User: The target is an alpha-amylase/branching enzyme C-terminal all beta domain-containing protein from Mesangiospermae.

Target sequence: MQQFDQAMQHVEAKYGFMTSEHQYVSRKDEGERVIVFERGNLVFVFNFHWHESYCGYRVGCSKPGKYKIVLDSDDLLFGGFNRLNHDVEFFSAEGWYDNRPRSLLVYAPNRTAVVYALVEDEPKATGNLQLTENVKNC

Starting antibody Fv, numbered sequentially along each chain: VH: QVQLVQSGAEVKKPGASVKVSCKASGYTSFFAAINWMRQAPGQGLEWMGWIFEFIAVPTYADKFQGRVTFTLDTSISTAYMELSRLRSDDTAVYYCARSIFGLGVFDYWGQGTLVTVSS VL: DVVMTQSPLSLPVTLGQPASISCRSSQSLLYSNGIYLLHWYLQKPGQSPQLLIYLASKRFSGVPDRFSGSGSGTDFTLKISRVEAEDVGVYYCMQMVTPPTTFGQGTKLEIK

The predicted pose of the binder on its target:
């Protein structure tokens, strides 16, 4: 638990998200118990549901490029269940979703908060959502 | 050092409302939730619900749905629990406690706030 | 709601002797991937509850190693290998698999 607080502080030091004034909530779904929002170049995916995990869950994002998981409350280090592979690369697909110009296809395990960071990658030939290992292995 | 400091004891009449504060310090609130429990005199613990601190998303236990409201004032790092239409069986010590999202464990607790409901 | 049943409800113990507290749930506390969301708290006299054991068997930071947790499915046990005076209080088990989260009735540990 203290290790999670320290990991949060490391992510803040690297990405500066707590000082960013820009925040966009792209999804707040009471039935699914999911909230998705952006702050800086980070996409935050919260699943508050006690039981339901969502495989192949589409989330909006703002920028073309490569995203990777940088914080995961389900990590073994934090006493989680390690349901997400952090080596997976996510390339944002073009096309409006949840009022965002692009989107990602993710696994949203129940009772998790997962943060995806844009890695400053070059544009980007494909415009289509692609299944990643995290989604395929649900 | 994580600390949760609650407001002082209150005496209320039946039908009134009470608002208990819980000031949080010593951690980044990003993945934290504030949980609310109560304990009637000589009795066990009862969970009332939680509020996720970063985005102020509450969840209420069904028993309290419609009578309880959780709110946040992020400018002073304070969570509030308001219980309305008080009855004598609402007399209890009310606790706030922190959980890290995903684990569901209460690692740090406030000192408790006695609320007495009497005619 | 998941009913959490503790036994005994009153546990007088001689200093230095072992103590054992049982917690049974009305349904399995198995969470996905073999983890049990069962936690133990101690409420010392006049104090707030404090975390002792989480995920059935993991000791929280600063908890002495004389405390241990075990169990699976619906049956869980907290053990104290040698009771000390500071261990007096009410012990609660708690589940967080199914909302609402629920506590056992408590086990009051006293020194004889």
């Amino acid at each position: 638990m203290q290790q999670f607080d320290q990991a949060m502080q490391h992510v803040e030091a690297k990405y500066g998200f707590m000082t960013s004034e820009h925040q966009y909530v792209s999804r707040k779904d009471e039935g699914e118990r999911v909230i998705v929002f952006e702050r800086g170049n980070l996409v935050f995916v919260f699943n508050f549901h006690w039981h339901e995990s969502y495989c192949g869950y589409r989330v909006g994002c703002s920028k073309p490029g490569k995203y990777k998981i940088v914080l995961d409350s389900d990590d073994l280090l934090f006493g989680g269940f390690n349901r997400l592979n952090h080596d997976v690369e996510f390339f944002s697909a073009e096309g409006w979703y949840d009022n965002r110009p692009r989107s990602l296809l993710v696994y949203a395990p129940n009772r998790t908060a997962v943060v995806y960071a844009l890695v400053e990658d070059e544009p980007k030939a494909t415009g289509n959502l692609q299944l990643t290992e995290n989604v395929k292995n649900c | 050092q994580v600390q949760l400091v609650q407001s002082g004891a209150e005496v209320k009449k039946p039908g009134a409302s009470v608002k208990v504060s819980c000031k949080a310090s010593g951690y980044t609130s990003f993945f934290a939730a504030i949980n609310w429990m109560r304990q009637a005199p000589g009795q066990g613990l009862e969970w009332m619900g939680w509020i996720f601190e970063f985005i102020a998303v509450p969840t209420y236990a069904d028993k309290f749905q419609g009578r309880v409201t959780f709110t946040l004032d992020t400018s002073i790092s304070t969570a509030y629990m308001e219980l309305s239409r008080l009855r004598s069986d609402d007399t209890a010590v009310y606790y706030c406690a922190r959980s890290i999202f995903g684990l569901g464990v209460f690692d740090y607790w406030g000192q408790g706030t006695l609320v007495t409901v009497s005619s | 709601d998941v009913v959490m049943t503790q036994s005994p409800l009153s546990l007088p113990v001689t200093l230095g002797q072992p103590a054992s507290i049982s917690c049974r749930s009305s349904q399995s506390l198995l969470y996905s991937n073999g983890i049990y969301l069962l936690h133990w708290y101690l409420q010392k006299p006049g104090q707030s509850p404090q975390l002792l054991i989480y995920l059935a068997s993991k000791r929280f930071s600063g908890v002495p190693d004389r405390f241990s947790g075990s169990g699976s499915g619906t049956d869980f046990t907290l053990k104290i290998s040698r009771v000390e005076a500071e261990d007096v209080g009410v012990y609660y088990c708690m589940q967080m698999v199914t909302p609402p989260t629920t506590f056992g009735q408590g086990t009051k540990l006293e020194i004889k």

Advisor: All structures and binding outcomes here are computational predictions, and none has been measured.

User: What does heavy p.Thr28Ile do in CDR-H1?

Advisor: Thr28 rests against target Met8 and Met18. Predicted binding is unchanged, so the starting design remains the reference. Isoleucine keeps Met8 and trades Met18 for Gln9, while heavy Thr59 loses its hydrogen bond to target Arg33, apparently leaving no net gain.

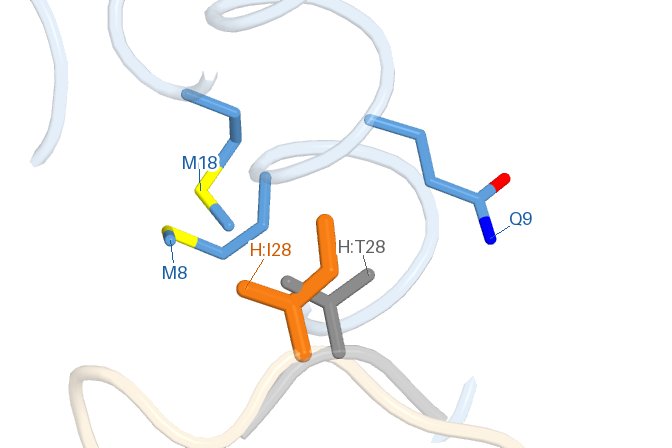
Heavy p.Thr28Ile near target Met8, Gln9 and Met18, with the old side chain gray, the new one orange and target residues blue. Here and below, any dashes link polar atoms that lie close in one sampled model; the text goes by what most predictions agree on, which may be fewer bonds.

User: What about heavy p.Phe31Leu / light p.Tyr31Phe, in each chain's first CDR?

Advisor: Heavy Phe31 contacts target Phe4, Phe46, Leu71, Ser73, Ala113 and Val115; light Tyr31 touches target Phe81 and hydrogen-bonds to Asn110. Predicted binding improves, making this mutant the reference. Leucine exchanges Ser73 and Val115 for Met8, and phenylalanine lies against Phe81, Asn110 and Arg111. Either may fit better, but their contributions cannot be separated.

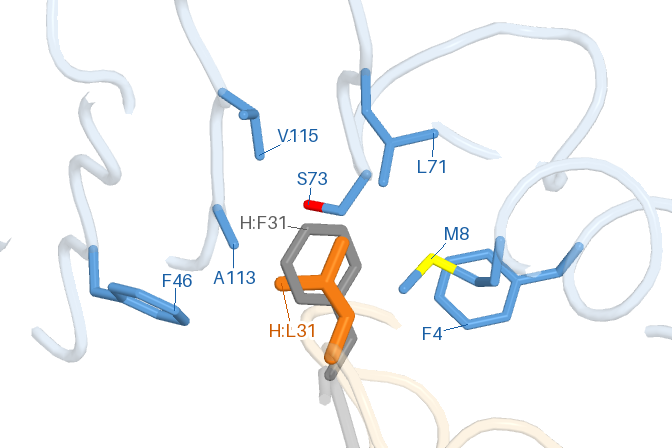
Heavy p.Phe31Leu among target Phe4, Met8, Phe46, Leu71 and Ala113.

User: And heavy p.Phe54Arg / p.Phe101Ser?

Advisor: Phe54 in CDR-H2 meets target Phe17, Met18, Phe37, Arg39 and Phe44; Phe101 in CDR-H3 covers target Phe48 and Arg111 through Ala113. The calculation strongly disfavors the pair. The mutant cannot be placed reliably, though losing two rings from largely hydrophobic surfaces is a plausible cause.

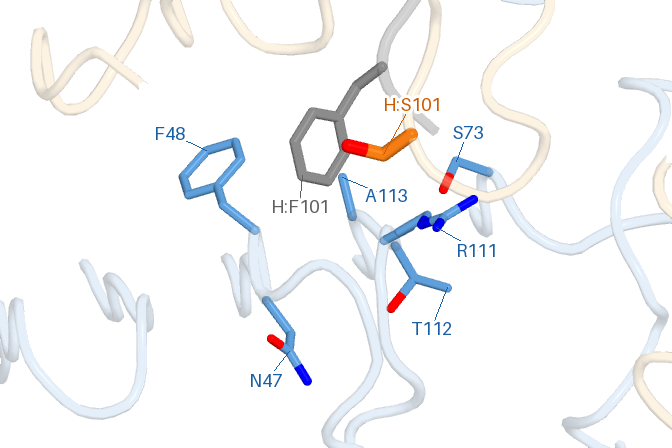
Heavy p.Phe101Ser near target Phe48, Arg111, Thr112 and Ala113.

User: How does heavy p.Gly102Leu fare in CDR-H3?

Advisor: Gly102 only grazes target Arg111. The calculation favors this mutant, which becomes the reference. Leucine contacts target Phe48 and Arg111, with a backbone hydrogen bond to the latter, probably filling space that glycine leaves empty.

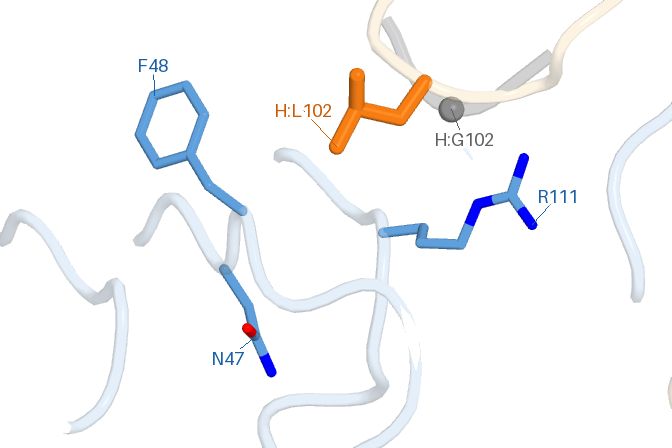
Heavy p.Gly102Leu beside target Asn47, Phe48 and Arg111.

User: What happens with heavy p.Tyr27Asp / p.Asp107Pro?

Advisor: Tyr27 in CDR-H1 touches target Asp5, and Asp107 in CDR-H3 touches target Met1. Predicted binding is sharply reduced, and no dependable pose emerges. The new aspartate might repel Asp5, or proline might distort the loop.

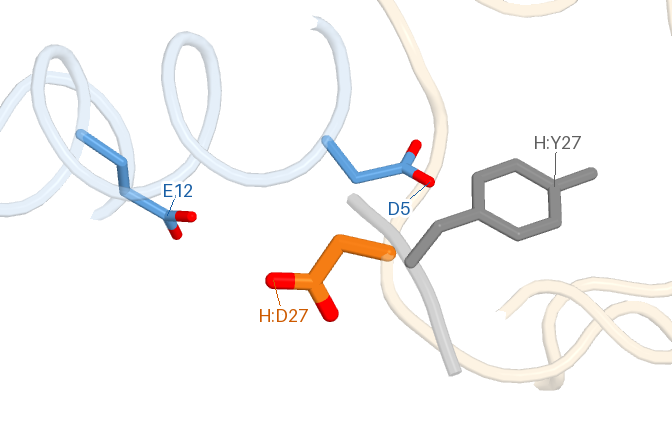
Heavy p.Tyr27Asp, overlaid on the reference pose, near target Asp5 and Glu12.

User: And heavy p.Gly104Leu / p.Val105Ile in CDR-H3?

Advisor: Gly104 has no persistent target contact, while Val105 meets target Met1. Predicted binding is improved, and both mutations enter the reference. Leu104 reaches target Trp50, as heavy Leu102 now does, although light Met96 loses that contact. Ile105 adds target Gly79. Greater nonpolar coverage probably helps, through either mutation or both.

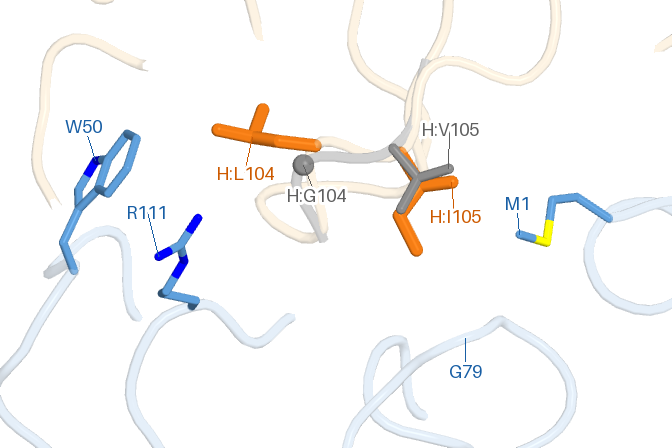
Heavy p.Gly104Leu / p.Val105Ile with target Met1, Trp50, Gly79 and Arg111.

User: What about heavy p.Arg98His / p.Ile100Leu in the same loop?

Advisor: Arg98 forms a salt bridge with target Asp5; Ile100 contacts target Met1, Phe4, Ser73 and Phe78. This mutant is strongly disfavored by the calculation. Histidine merely brushes Met1, while leucine retains all but Met1. The lost salt bridge is a likely cause, though this pair does not isolate it.

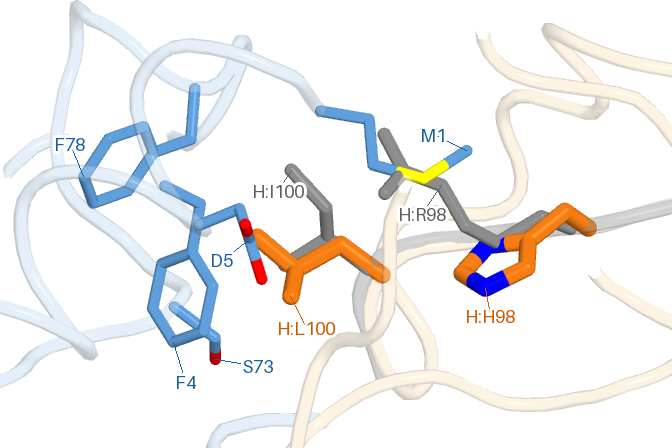
Heavy p.Arg98His / p.Ile100Leu near target Met1, Phe4, Asp5 and Phe78.

User: What does heavy p.Leu102Asp do?

Advisor: Leu102 lies against target Phe48, Trp50 and Arg111. Predicted binding is greatly reduced. Aspartate abandons those contacts and the backbone hydrogen bond, bonding to target Ser73 instead. Despite the nearby arginine, this site seems to prefer nonpolar bulk to negative charge.

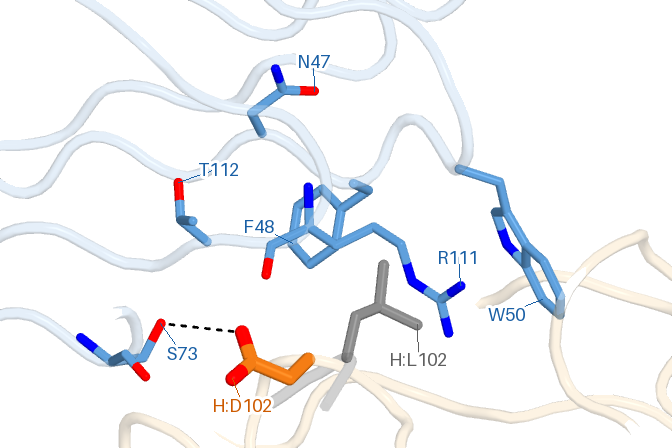
Heavy p.Leu102Asp with target Phe48, Trp50, Ser73 and Arg111.

User: And heavy p.Leu103Ala, next door?

Advisor: Leu103 touches target Phe78 and Gly80. The mutation reduces predicted binding. Alanine makes no lasting contact, presumably because it is too short to reach them.

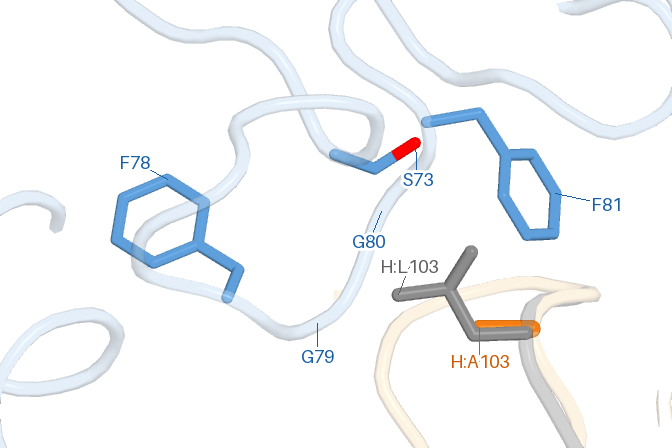
Heavy p.Leu103Ala near target Phe78, Gly79, Gly80 and Phe81.

User: How about heavy p.Leu104Phe?

Advisor: Leu104 rests on target Trp50. Predicted binding is about the same, so leucine stays. Phenylalanine also meets Trp50, while a backbone hydrogen bond to target Arg111 is lost at heavy Leu102 and gained at light Val97. These changes may cancel out.

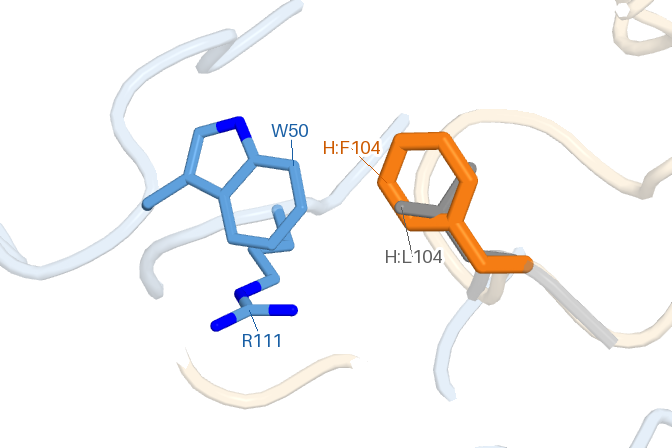
Heavy p.Leu104Phe beside target Trp50 and Arg111.

User: What comes of heavy p.Phe30Lys / light p.Pro99Leu?

Advisor: Phe30 in CDR-H1 contacts target Met8, Phe17, Phe44 and Leu71; Pro99 in CDR-L3 contacts target Trp50. The calculation shows no clear preference, and the reference stands. Lysine touches Met18 and leucine keeps Trp50. Heavy Ser29 gains target Phe4 and Met8, perhaps offsetting the missing ring.

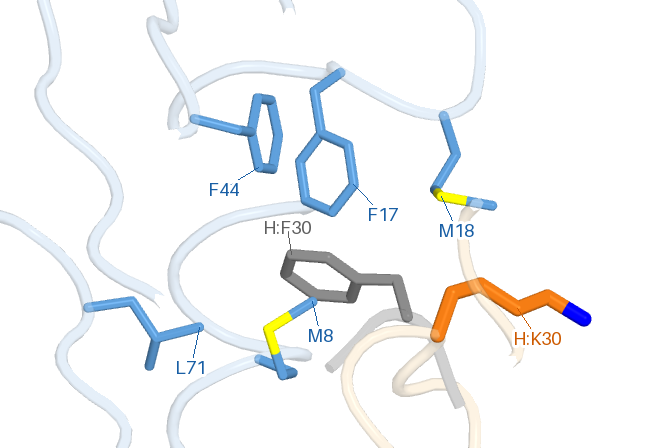
Heavy p.Phe30Lys among target Met8, Phe17, Met18, Phe44 and Leu71.

User: And heavy p.Phe101Trp / p.Ile105Phe?

Advisor: Phe101 spans target Phe46 through Phe48 and Arg111 through Ala113; Ile105 meets target Met1 and Gly79. Predicted binding falls steeply. Tryptophan moves to target Met1, Ser73 and Phe78, hydrogen-bonding to the Phe78 backbone, while Phe105 keeps only Met1. One or both larger side chains may not fit the original arrangement.

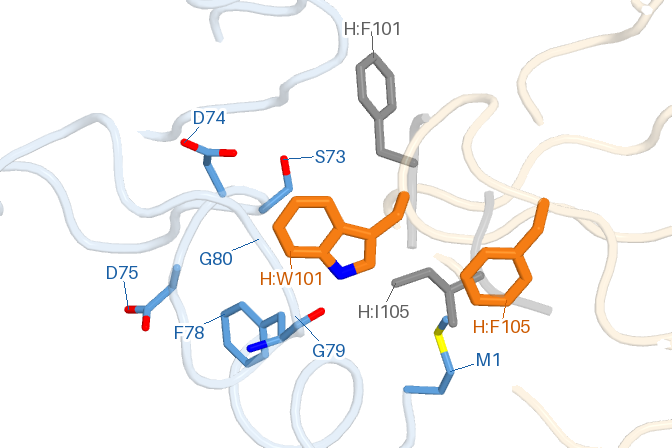
Heavy p.Phe101Trp / p.Ile105Phe near target Met1, Ser73, Phe78 and Gly79.

User: What does heavy p.Arg98Asn do?

Advisor: Arg98 pairs with target Asp5. The calculation strongly disfavors its replacement. The shorter, neutral asparagine finds no stable contact, and the binder shifts on the target. This single mutation suggests that the salt bridge helps hold the pose.

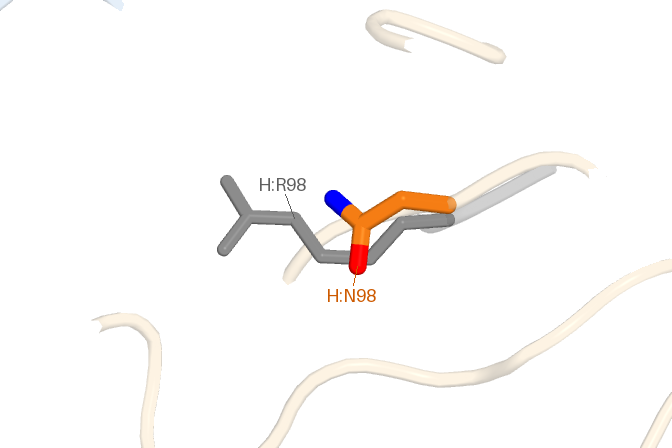
Heavy p.Arg98Asn, with the reference binder overlaid on the mutant's pose.

User: How does heavy p.Phe52Val fare in CDR-H2?

Advisor: Phe52 touches target Phe46 and Phe48. Predicted binding is unchanged, and the mutation is not kept. Valine retains Phe48, which heavy Ile55 now also reaches, so a ring seems dispensable here.

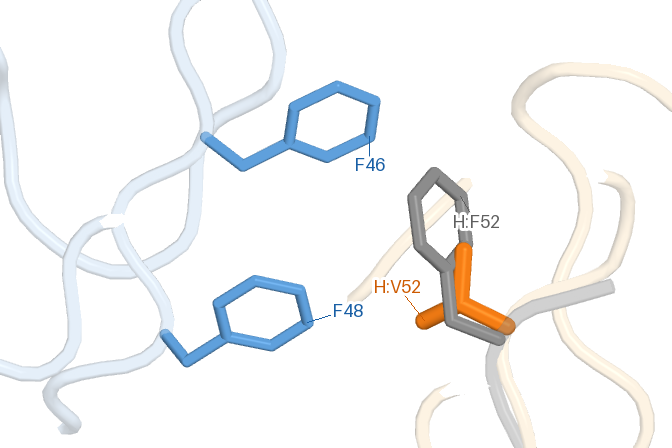
Heavy p.Phe52Val beside target Phe46 and Phe48.

User: What about heavy p.Tyr27Val / p.Ser29Met in CDR-H1?

Advisor: Tyr27 contacts target Asp5, and Ser29 skims target Met8. Predicted binding holds level, leaving the reference in place. Valine preserves the Asp5 contact and methionine finds no steady partner, which may explain why little changes.

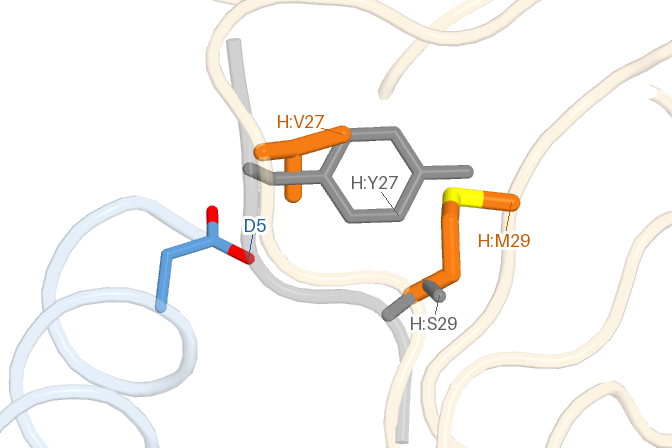
Heavy p.Tyr27Val / p.Ser29Met near target Asp5.

User: And heavy p.Leu31Ser?

Advisor: Leu31 nestles against target Phe4, Leu71 and Ala113. With serine, predicted binding is much reduced. Only the Phe4 contact survives, suggesting that a small polar side chain underfills this hydrophobic patch.

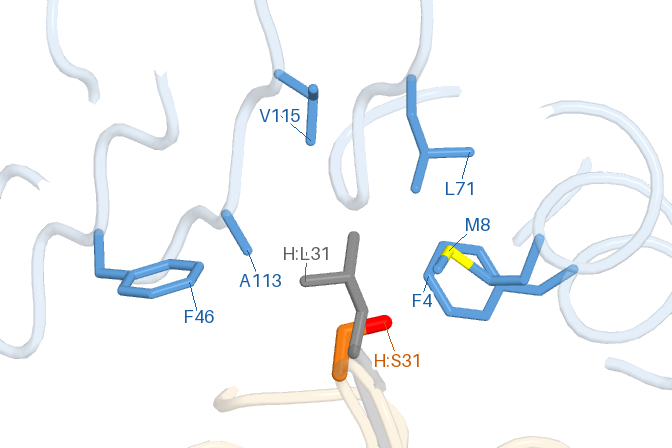
Heavy p.Leu31Ser among target Phe4, Phe46, Leu71 and Ala113.

User: Which design comes out best, and what does this target want?

Advisor: The best carries heavy p.Phe31Leu / p.Gly102Leu / p.Gly104Leu / p.Val105Ile and light p.Tyr31Phe. Its predicted binding is greatly improved over the start, and its interface is modelled with confidence.

Final sequence: VH: QVQLVQSGAEVKKPGASVKVSCKASGYTSFLAAINWMRQAPGQGLEWMGWIFEFIAVPTYADKFQGRVTFTLDTSISTAYMELSRLRSDDTAVYYCARSIFLLLIFDYWGQGTLVTVSS VL: DVVMTQSPLSLPVTLGQPASISCRSSQSLLFSNGIYLLHWYLQKPGQSPQLLIYLASKRFSGVPDRFSGSGSGTDFTLKISRVEAEDVGVYYCMQMVTPPTTFGQGTKLEIK

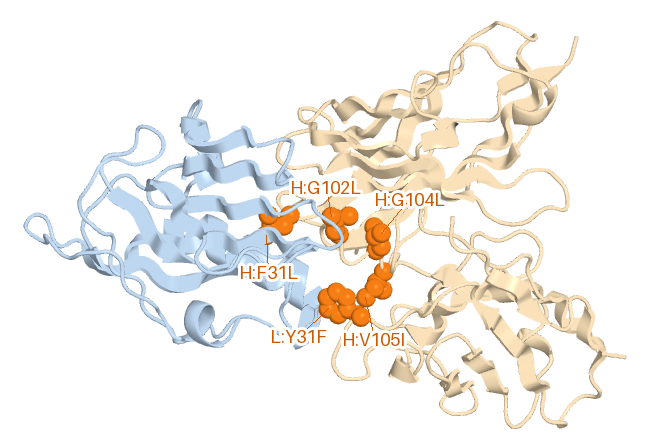
The final complex, with the target pale blue, the binder pale orange and side chains that differ from the start as orange spheres.

The predictions favor a hydrophobic heavy CDR-H3: Phe101 and Leu102 against target Phe48 and Arg111, Leu103 reaching target Phe78, and leucine or phenylalanine at 104 against target Trp50. They also favor heavy Arg98 opposite target Asp5, and a sizeable nonpolar residue such as leucine at heavy 31. Heavy Phe54 and Phe101 look worth preserving, although each is changed only in paired mutations. Heavy 28, 30 and 52 appear more tolerant.

The calculation argues against losing the Arg98 salt bridge, placing aspartate at heavy 102, shrinking heavy 31 to serine or 103 to alanine, and enlarging heavy 101 and 105 together. It also disfavors combining aspartate at heavy 27 with proline at 107.